# Designing a nanobody against a stage 0 sporulation protein A homolog

The target is the stage 0 sporulation protein A homolog from Eubacterium.

Target sequence: MRLAFVDDDYGEIKKLTTMIDKELHGTVYSSCTKQLFSTGETFLSVWKPGMYDIVFLDIFMDQLTGVDVARQIRKTDASVKIIFCTTSNEFASESYCVDASFYLVKPFSQNMVHTMVQKLIKVDSRLSLFITLPNDRKLYLRDIIYGEYINHKIFIHTKSRNDISFRMSFGNFLELISPFSFLISCCKGIIVNLYEVINKENNCFILSDNSTIPISRRKIKEINNVYADFIFEKMKDKMLNDEAN

Starting nanobody, numbered sequentially along the chain: QVQLVESVGGLVQPGDSLRLSCAASGPNFNLYSMAWFRQVPGKEREFVSHIYIDGYTDYADSVEGRFTISRDSAKRTVYLQMNTLAPEDTAAYYCAAAPLDWLEVPNEDIYDSWGQGTLVTVSS

In silico complex, binder last:
């Protein structure tokens, strides 16, 4: 799980991360990574879609506000979890406008951090997962738009636009991703991330990068059922996320 | 990644001061946080100090108040000023760099670039 913090108050963020680490201790998420950015400008200068699973934003910053940063994020990444951190609860309506997952009021309490962590890791934890590639490189599953097999190589088309390739048989790649129900093969030599599907038309998936991926005739019924199940679970997760706020 | 080269260390007396420097080459030095680690032969490598991109600093308890980390973006250099040196400070000193700021300081896994190390000896 990859966390980013956009806040110039190092002392307060260190307290928050200590509370988060306490909540994650003894779980499969205890090894999460945490990057700090002291300004919204610095964050946006390096940020790419799919780079983080959760972004914590201080609302009150000198040049760009946390709300301004959240609006920029939402232009290209609709699924990253946004959490506002502030001294005031006056910005709850702005949280709705950017589909924020949680709203933390300073000073932070362990109980509020507990509630936040339980909500986030239960609902969206599968998107923070990664696979280890042959060169010990981590490929975060959220970054995958689709993959294709060409001439003994897997090519991954990524949200970060840092496309990667590695030598692997398609069968071995299918085994590597088999635990993850949102990564599917809808036609020969192609893997689709269902979270990146924006539309399904004319027996094709239309992806977030505007790619069109055909569904093989023999798989149409199976894929329709898999996609319907995915949409149902995605709607259920959104309902649970909204209720926990 | 950046490449890191530490200055030559030295042999000093107890109570002396010594300044280490670490020259960085490669792109985007201003987007790297920097650190010093040290290792006594036969011991695990230990954290000394970390400097964040905007100049915030962390120190190990054993060196706080005696050592100062600093950086010069124009020279692409990080420094360790070591004052009031004691025999316990005898170690190989390593410069390290991490891309961006990490809150896992002092976890070694965040640092993707390491210097070759330089020996500092404080006579007993």
């Amino acid at each position: 799980m990859r966390l980013a913090f956009v806040d110039d108050d190092y002392g307060e963020i260190k307290k928050l991360t200590t509370m988060i680490d306490k909540e994650l201790h003894g779980t499969v998420y205890s090894s999460c990574t945490k990057q700090l950015f002291s300004t919204g400008e610095t964050f946006l200068s390096v940020w790419k879609p799919g780079m983080y699973d959760i972004v914590f934003l201080d609302i009150f910053m000198d040049q760009l506000t946390g709300v301004d940063v959240a609006r920029q994020i939402r232009k290209t990444d609709a699924s990253v979890k946004i959490i506002f951190c502030t001294t005031s609860n006056e910005f709850a309506s702005e949280s709705y406008c950017v589909d924020a997952s949680f709203y933390l009021v300073k000073p932070f309490s362990q109980n509020m951090v507990h509630t936040m962590v339980q909500k986030l890791i239960k609902v969206d934890s599968r998107l923070s997962l990664f696979i280890t590639l042959p060169n010990d490189r981590k490929l975060y599953l959220r970054d995958i738009i689709y993959g294709e097999y060409i001439n003994h190589k897997i090519f991954i088309h990524t949200k970060s636009r840092n496309d990667i390739s590695f030598r692997m048989s398609f069968g071995n790649f299918l085994e590597l991703i088999s635990p993850f129900s949102f990564l599917i093969s809808c036609c020969k030599g192609i893997i689709v991330n269902l979270y990146e599907v924006i539309n399904k038309e004319n027996n094709c998936f239309i992806l977030s990068d505007n790619s069109t991926i055909p569904i093989s005739r023999r798989k149409i019924k199976e894929i329709n059922n898999v996609y319907a199940d995915f949409i149902f679970e995605k709607m259920k997760d959104k309902m649970l996320n909204d209720e926990a706020n | 990644q950046v490449q890191l080269v530490e200055s030559v260390g030295g042999l000093v007396q107890p109570g002396d001061s010594l300044r280490l420097s670490c020259a960085a080459s490669g792109p985007n030095f201003n987007l790297y946080s920097m650190a010093w680690f040290r290792q006594v032969p036969g011991k695990e490598r230990e954290f000394v100090s970390h400097i964040y991109i905007d100049g915030y600093t962390d120190y190990a308890d054993s060196v706080e108040g005696r050592f100062t980390i600093s950086r010069d973006s124009a020279k692409r250099t990080v420094y360790l000023q070591m004052n009031t040196l004691a025999p316990e400070d005898t170690a190989a000193y390593y410069c390290a760099a991490a891309p961006l700021d990490w809150l896992e300081v002092p976890n070694e896994d965040i640092y993707d670039s390491w210097g070759q190390g330089t020996l500092v000896t404080v006579s007993s």

Every structure and binding effect described here is computed, not measured.

## D101P

What happens when the binder's Asp101, in CDR3, becomes proline? Predicted binding is sharply reduced, so the starting design remains the baseline. Asp101 rests against the target's Leu36, and their backbones share a hydrogen bond. The variant has no reliable pose. Proline lacks an amide hydrogen and restricts the backbone, so it probably disrupts this pairing with a target strand.

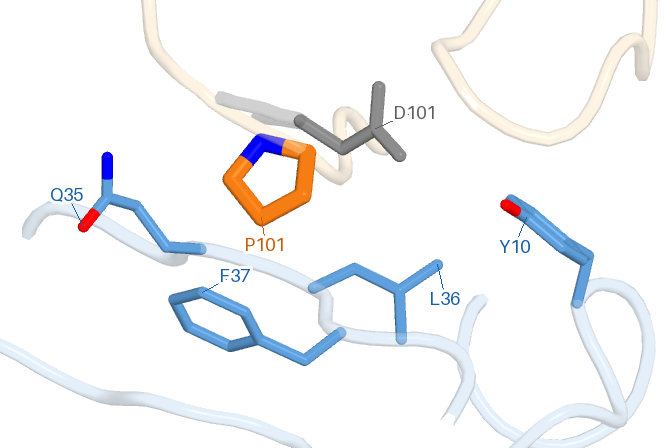
D101P overlaid on the earlier pose near target Tyr10, Gln35, Leu36 and Phe37, with the old side chain gray, the new one orange and target residues blue. Dashes in these pictures mark polar contacts in a single prediction; a bond that most other predictions lack is treated as absent in the text.

## D58A

How does alanine fare in place of Asp58, in the binder's CDR2? It is expected to reduce affinity greatly and is discarded. Asp58 forms a salt bridge with Lys14 on a target helix. Alanine cannot pair with that charge, and the binder's placement becomes uncertain, suggesting that the bridge helps anchor CDR2.

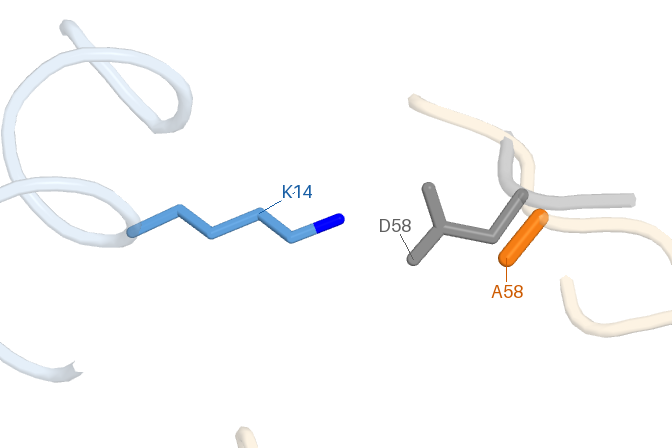
D58A beside target Lys14.

## D54A

And the same substitution at nearby Asp54? Predicted binding is improved, and D54A enters the baseline. The aspartate touched the target's Tyr10 and hydrogen-bonded to Tyr10 and Ser38, whereas alanine only grazes Ser38.

Other contacts shift too. The binder's Tyr56 gains a hydrogen bond to the backbone of target Asp8, its Leu103 leaves target Phe5 and Ile13, and its Glu104 loses a salt bridge to target Lys34. These changes do not readily explain the gain. Perhaps the aspartate's hydrogen bonds did not repay the cost of shedding water from its charge.

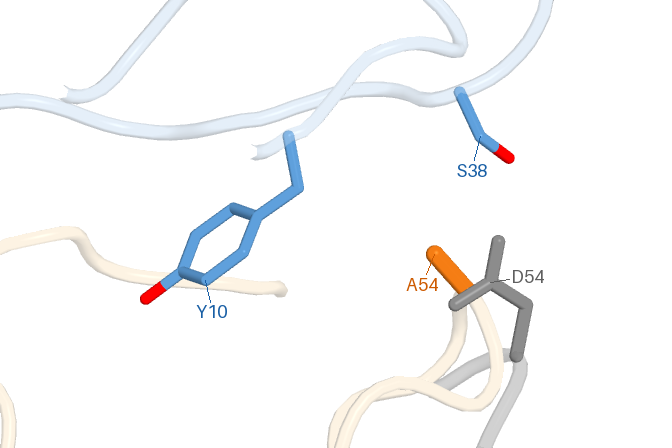
D54A with target Tyr10 and Ser38.

## Y52I/L103W

What comes of pairing isoleucine at binder position 52, in CDR2, with tryptophan at 103, in CDR3? Predicted binding falls steeply, and neither is kept. In the baseline, Tyr52 lies against the target's Tyr10, while Leu103 touches target Thr17, Lys34 and Leu36 and shares a backbone hydrogen bond with Lys34. No convincing complex emerges for the variant. Losing the aromatic contact or crowding position 103 could each be responsible.

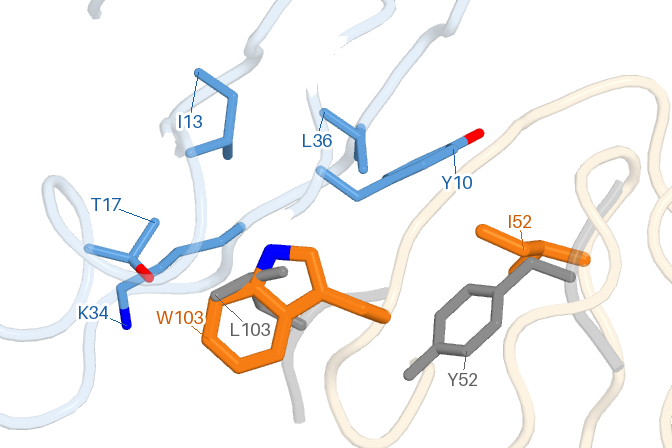
Y52I/L103W among target Tyr10, Ile13, Thr17, Lys34 and Leu36.

## W102F

What does phenylalanine do in place of the binder's Trp102? It is expected to reduce affinity substantially, so tryptophan stays. Trp102 covers Thr33 and Gln35 on the target strand, while the variant cannot be placed with confidence. Phenylalanine is also aromatic, but its smaller ring may cover too little of this surface.

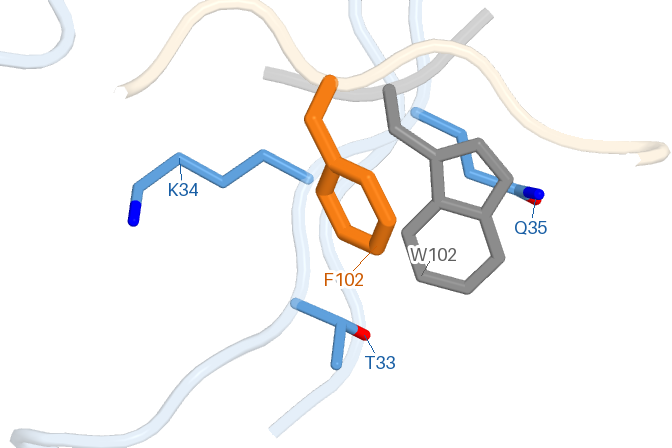
W102F overlaid on the earlier pose by target Thr33, Lys34 and Gln35.

## E104D

What if the binder's Glu104 is shortened to aspartate? Predicted binding is much reduced, and the baseline stands. Glu104 lies along the target's Thr33 and Lys34 and hydrogen-bonds to the Lys34 backbone. With aspartate, the pose is uncertain. Since the charge is the same, reach probably matters: one methylene fewer may leave the carboxylate short of its partner.

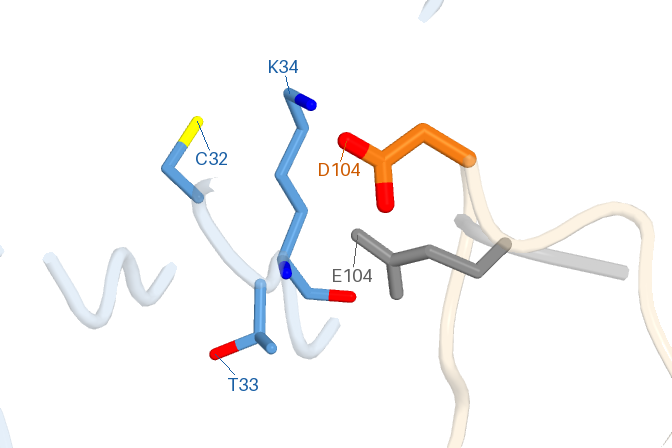
E104D overlaid on the earlier pose by target Cys32, Thr33 and Lys34.

## Y52D

How does aspartate alone fare at the binder's Tyr52? A large loss of affinity is predicted, and the substitution is dropped. The ring that met target Tyr10 is gone, and no dependable pose remains. A short, charged side chain is probably a poor replacement for that broad contact.

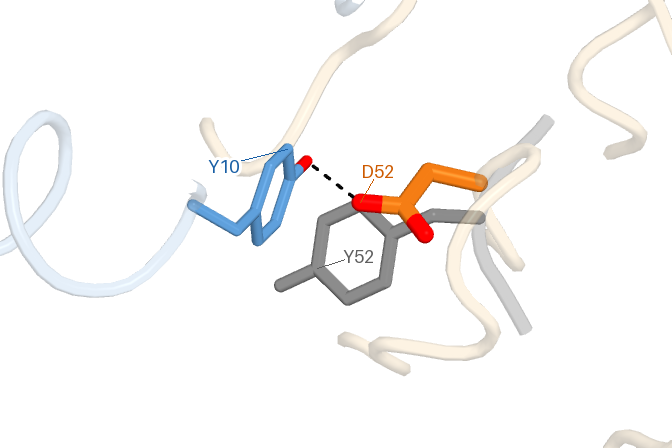
Y52D beside target Tyr10.

## L103E

What follows from exchanging the binder's Leu103 for glutamate? This is expected to enhance affinity, and it joins D54A in the baseline. Glutamate keeps leucine's contacts with target Thr17, Lys34 and Leu36, along with the backbone bond to Lys34. It adds a hydrogen bond to Thr17 and a salt bridge to Lys34. These may outweigh its closeness to the like charge of target Asp21, and they suggest that the site does not demand a large hydrophobic residue.

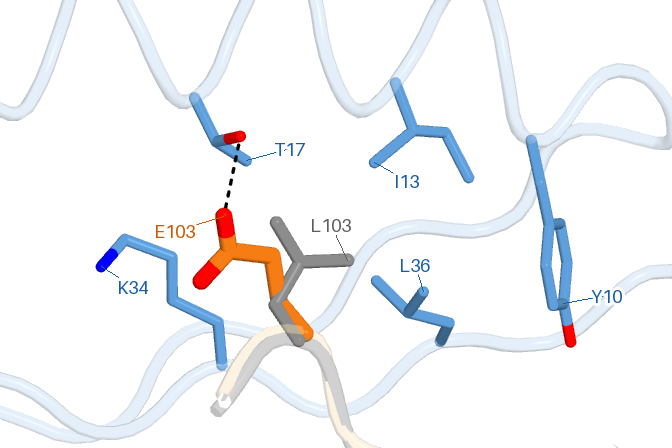
L103E among target Tyr10, Ile13, Thr17, Lys34 and Leu36.

## Y52H/Y56E

What happens when the CDR2 tyrosines at 52 and 56 become histidine and glutamate? Predicted binding is greatly reduced, so both tyrosines remain for this baseline. Each touches target Tyr10, and Tyr56 also bonds to the backbone of target Asp8. The variant finds no reliable placement. Weaker packing around Tyr10, or a new negative charge near Asp8, could explain this, but the substitutions cannot be judged separately.

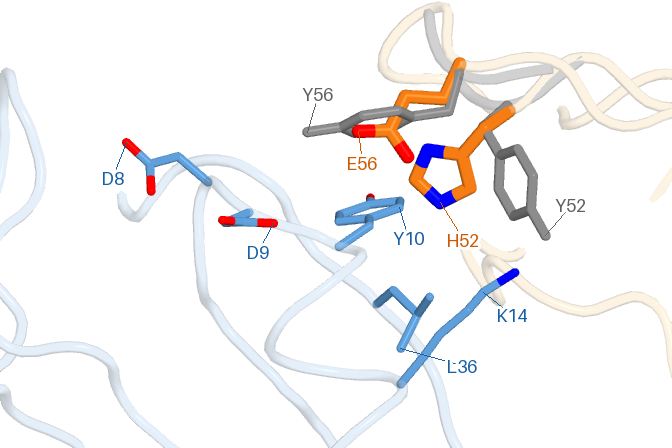
Y52H/Y56E overlaid on the earlier pose near target Asp8, Asp9, Tyr10, Lys14 and Leu36.

## Y56F/E103A

What about phenylalanine at binder position 56 with alanine at 103? Predicted binding is improved, and both are carried forward with D54A. Phe56 gives up the hydrogen bond to target Asp8 but still meets Tyr10. Ala103 loses the Thr17 hydrogen bond, the Lys34 salt bridge and the Leu36 contact, yet still touches Thr17 and Lys34 and keeps the backbone bond.

The repulsion from target Asp21 disappears, and the binder's Glu104 regains its salt bridge to Lys34. Possibly one glutamate serves that lysine better than two adjacent ones, although this round cannot credit either substitution alone.

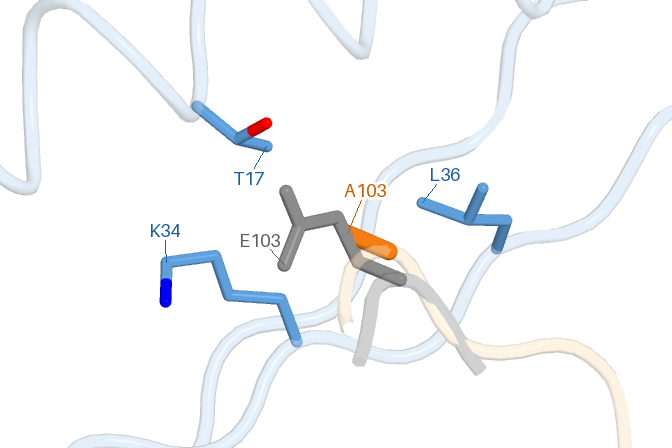
E103A with target Thr17, Lys34 and Leu36.

## Y52Q/L100F

How does the binder respond to glutamine at 52 and phenylalanine at 100, in CDR3? The pair is expected to reduce affinity severely and is set aside. The baseline's Tyr52 now touches target Tyr10 and Lys14 and hydrogen-bonds to Lys14. Its Leu100 nestles against target Gln35, Phe37 and Val46. The variant's pose is unresolved, perhaps because glutamine lacks the ring, or because phenylalanine fits the leucine's site poorly.

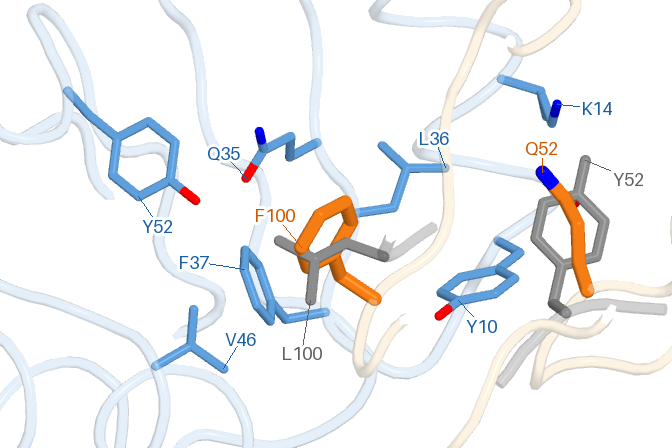
Y52Q/L100F with the target's Tyr10, Lys14, Gln35, Leu36, Phe37, Val46 and Tyr52.

## Y52Q/L100Q

And with glutamine at both binder positions? Predicted binding again drops sharply, with no trustworthy pose, and the baseline holds. Glutamine is nearer leucine in size, but would bring a polar amide to the hydrophobic target residues Phe37 and Val46. Because this round and the previous one share Y52Q, that substitution alone could explain both.

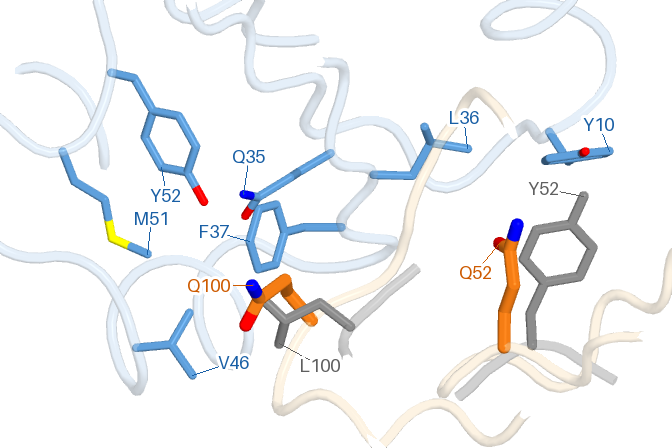
Y52Q/L100Q with the target's Tyr10, Gln35, Leu36, Phe37, Val46, Met51 and Tyr52.

## L100Y/A103Q

What do tyrosine at 100 and glutamine at 103 do to CDR3? They are expected to reduce affinity greatly, and neither is adopted. Without a credible pose, neither Leu100's hydrophobic contacts nor Ala103's contacts with target Thr17 and Lys34 can be traced to their replacements. Position 103 has accommodated the similarly sized glutamate, so suspicion falls more on the bulky tyrosine, though it is not tested alone.

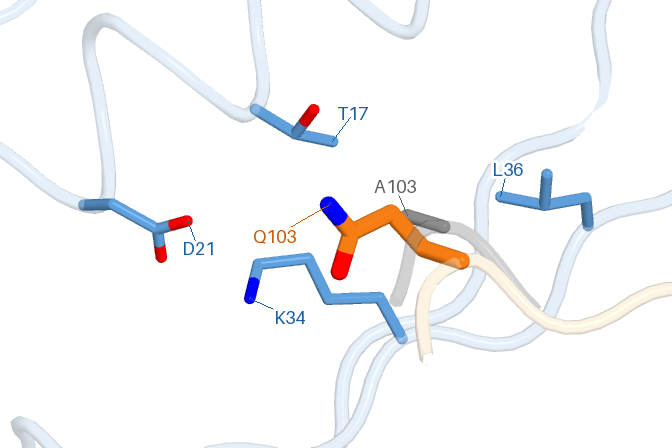
A103Q with target Thr17, Asp21, Lys34 and Leu36.

## E104Y

What if the binder's Glu104 becomes tyrosine? Predicted binding is strongly reduced, and glutamate is retained. Glu104 touches target Thr33 and Lys34, engaging the lysine through both a hydrogen bond to its backbone and a salt bridge. Tyr104 makes no consistent contact with the target. Together with E104D, this suggests that the site needs both glutamate's charge and its length.

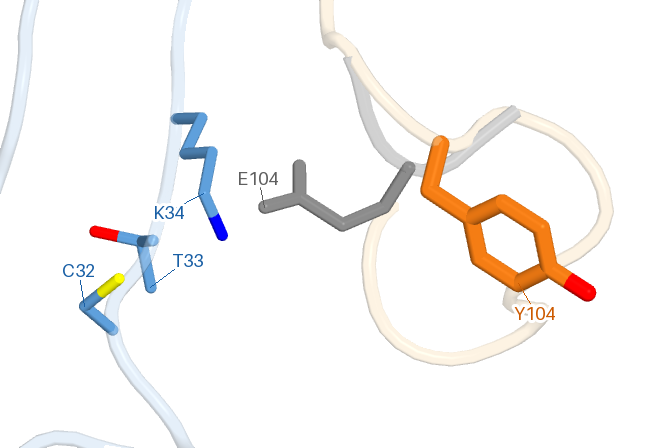
E104Y by target Cys32, Thr33 and Lys34.

## What this target wants from a binder

The best design carries D54A/Y56F/L103A relative to the start. It has a confidently modelled interface, and its predicted binding is greatly improved.

Final sequence: QVQLVESVGGLVQPGDSLRLSCAASGPNFNLYSMAWFRQVPGKEREFVSHIYIAGFTDYADSVEGRFTISRDSAKRTVYLQMNTLAPEDTAAYYCAAAPLDWAEVPNEDIYDSWGQGTLVTVSS

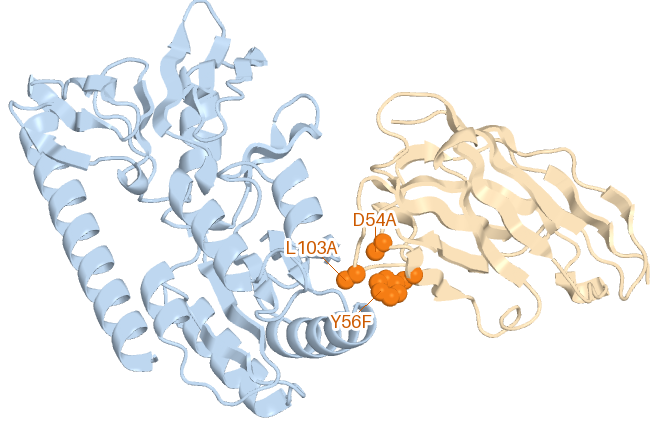
The final complex, with the target pale blue, the binder pale orange and side chains that differ from the start as orange spheres.

The predictions favor a CDR3 that pairs with the target strand, through backbone hydrogen bonds from Asp101 to Leu36 and from Ala103 to Lys34. Around these, they favor the broad ring of Trp102 over target Thr33 and Gln35, and the long acidic Glu104 at Lys34. Leu100 suits the patch at target Phe37 and Val46, though its replacements are tested only in pairs. Position 103 can be small.

In CDR2, the predictions favor aromatic residues at 52 and 56 against target Tyr10, a small neutral residue at 54, and Asp58 paired with target Lys14. They disfavor proline at 101, phenylalanine at 102, aspartate or tyrosine at 104, and loss of the charge at 58. Every variant lacking the binder's Tyr52 also fares much worse in the predictions.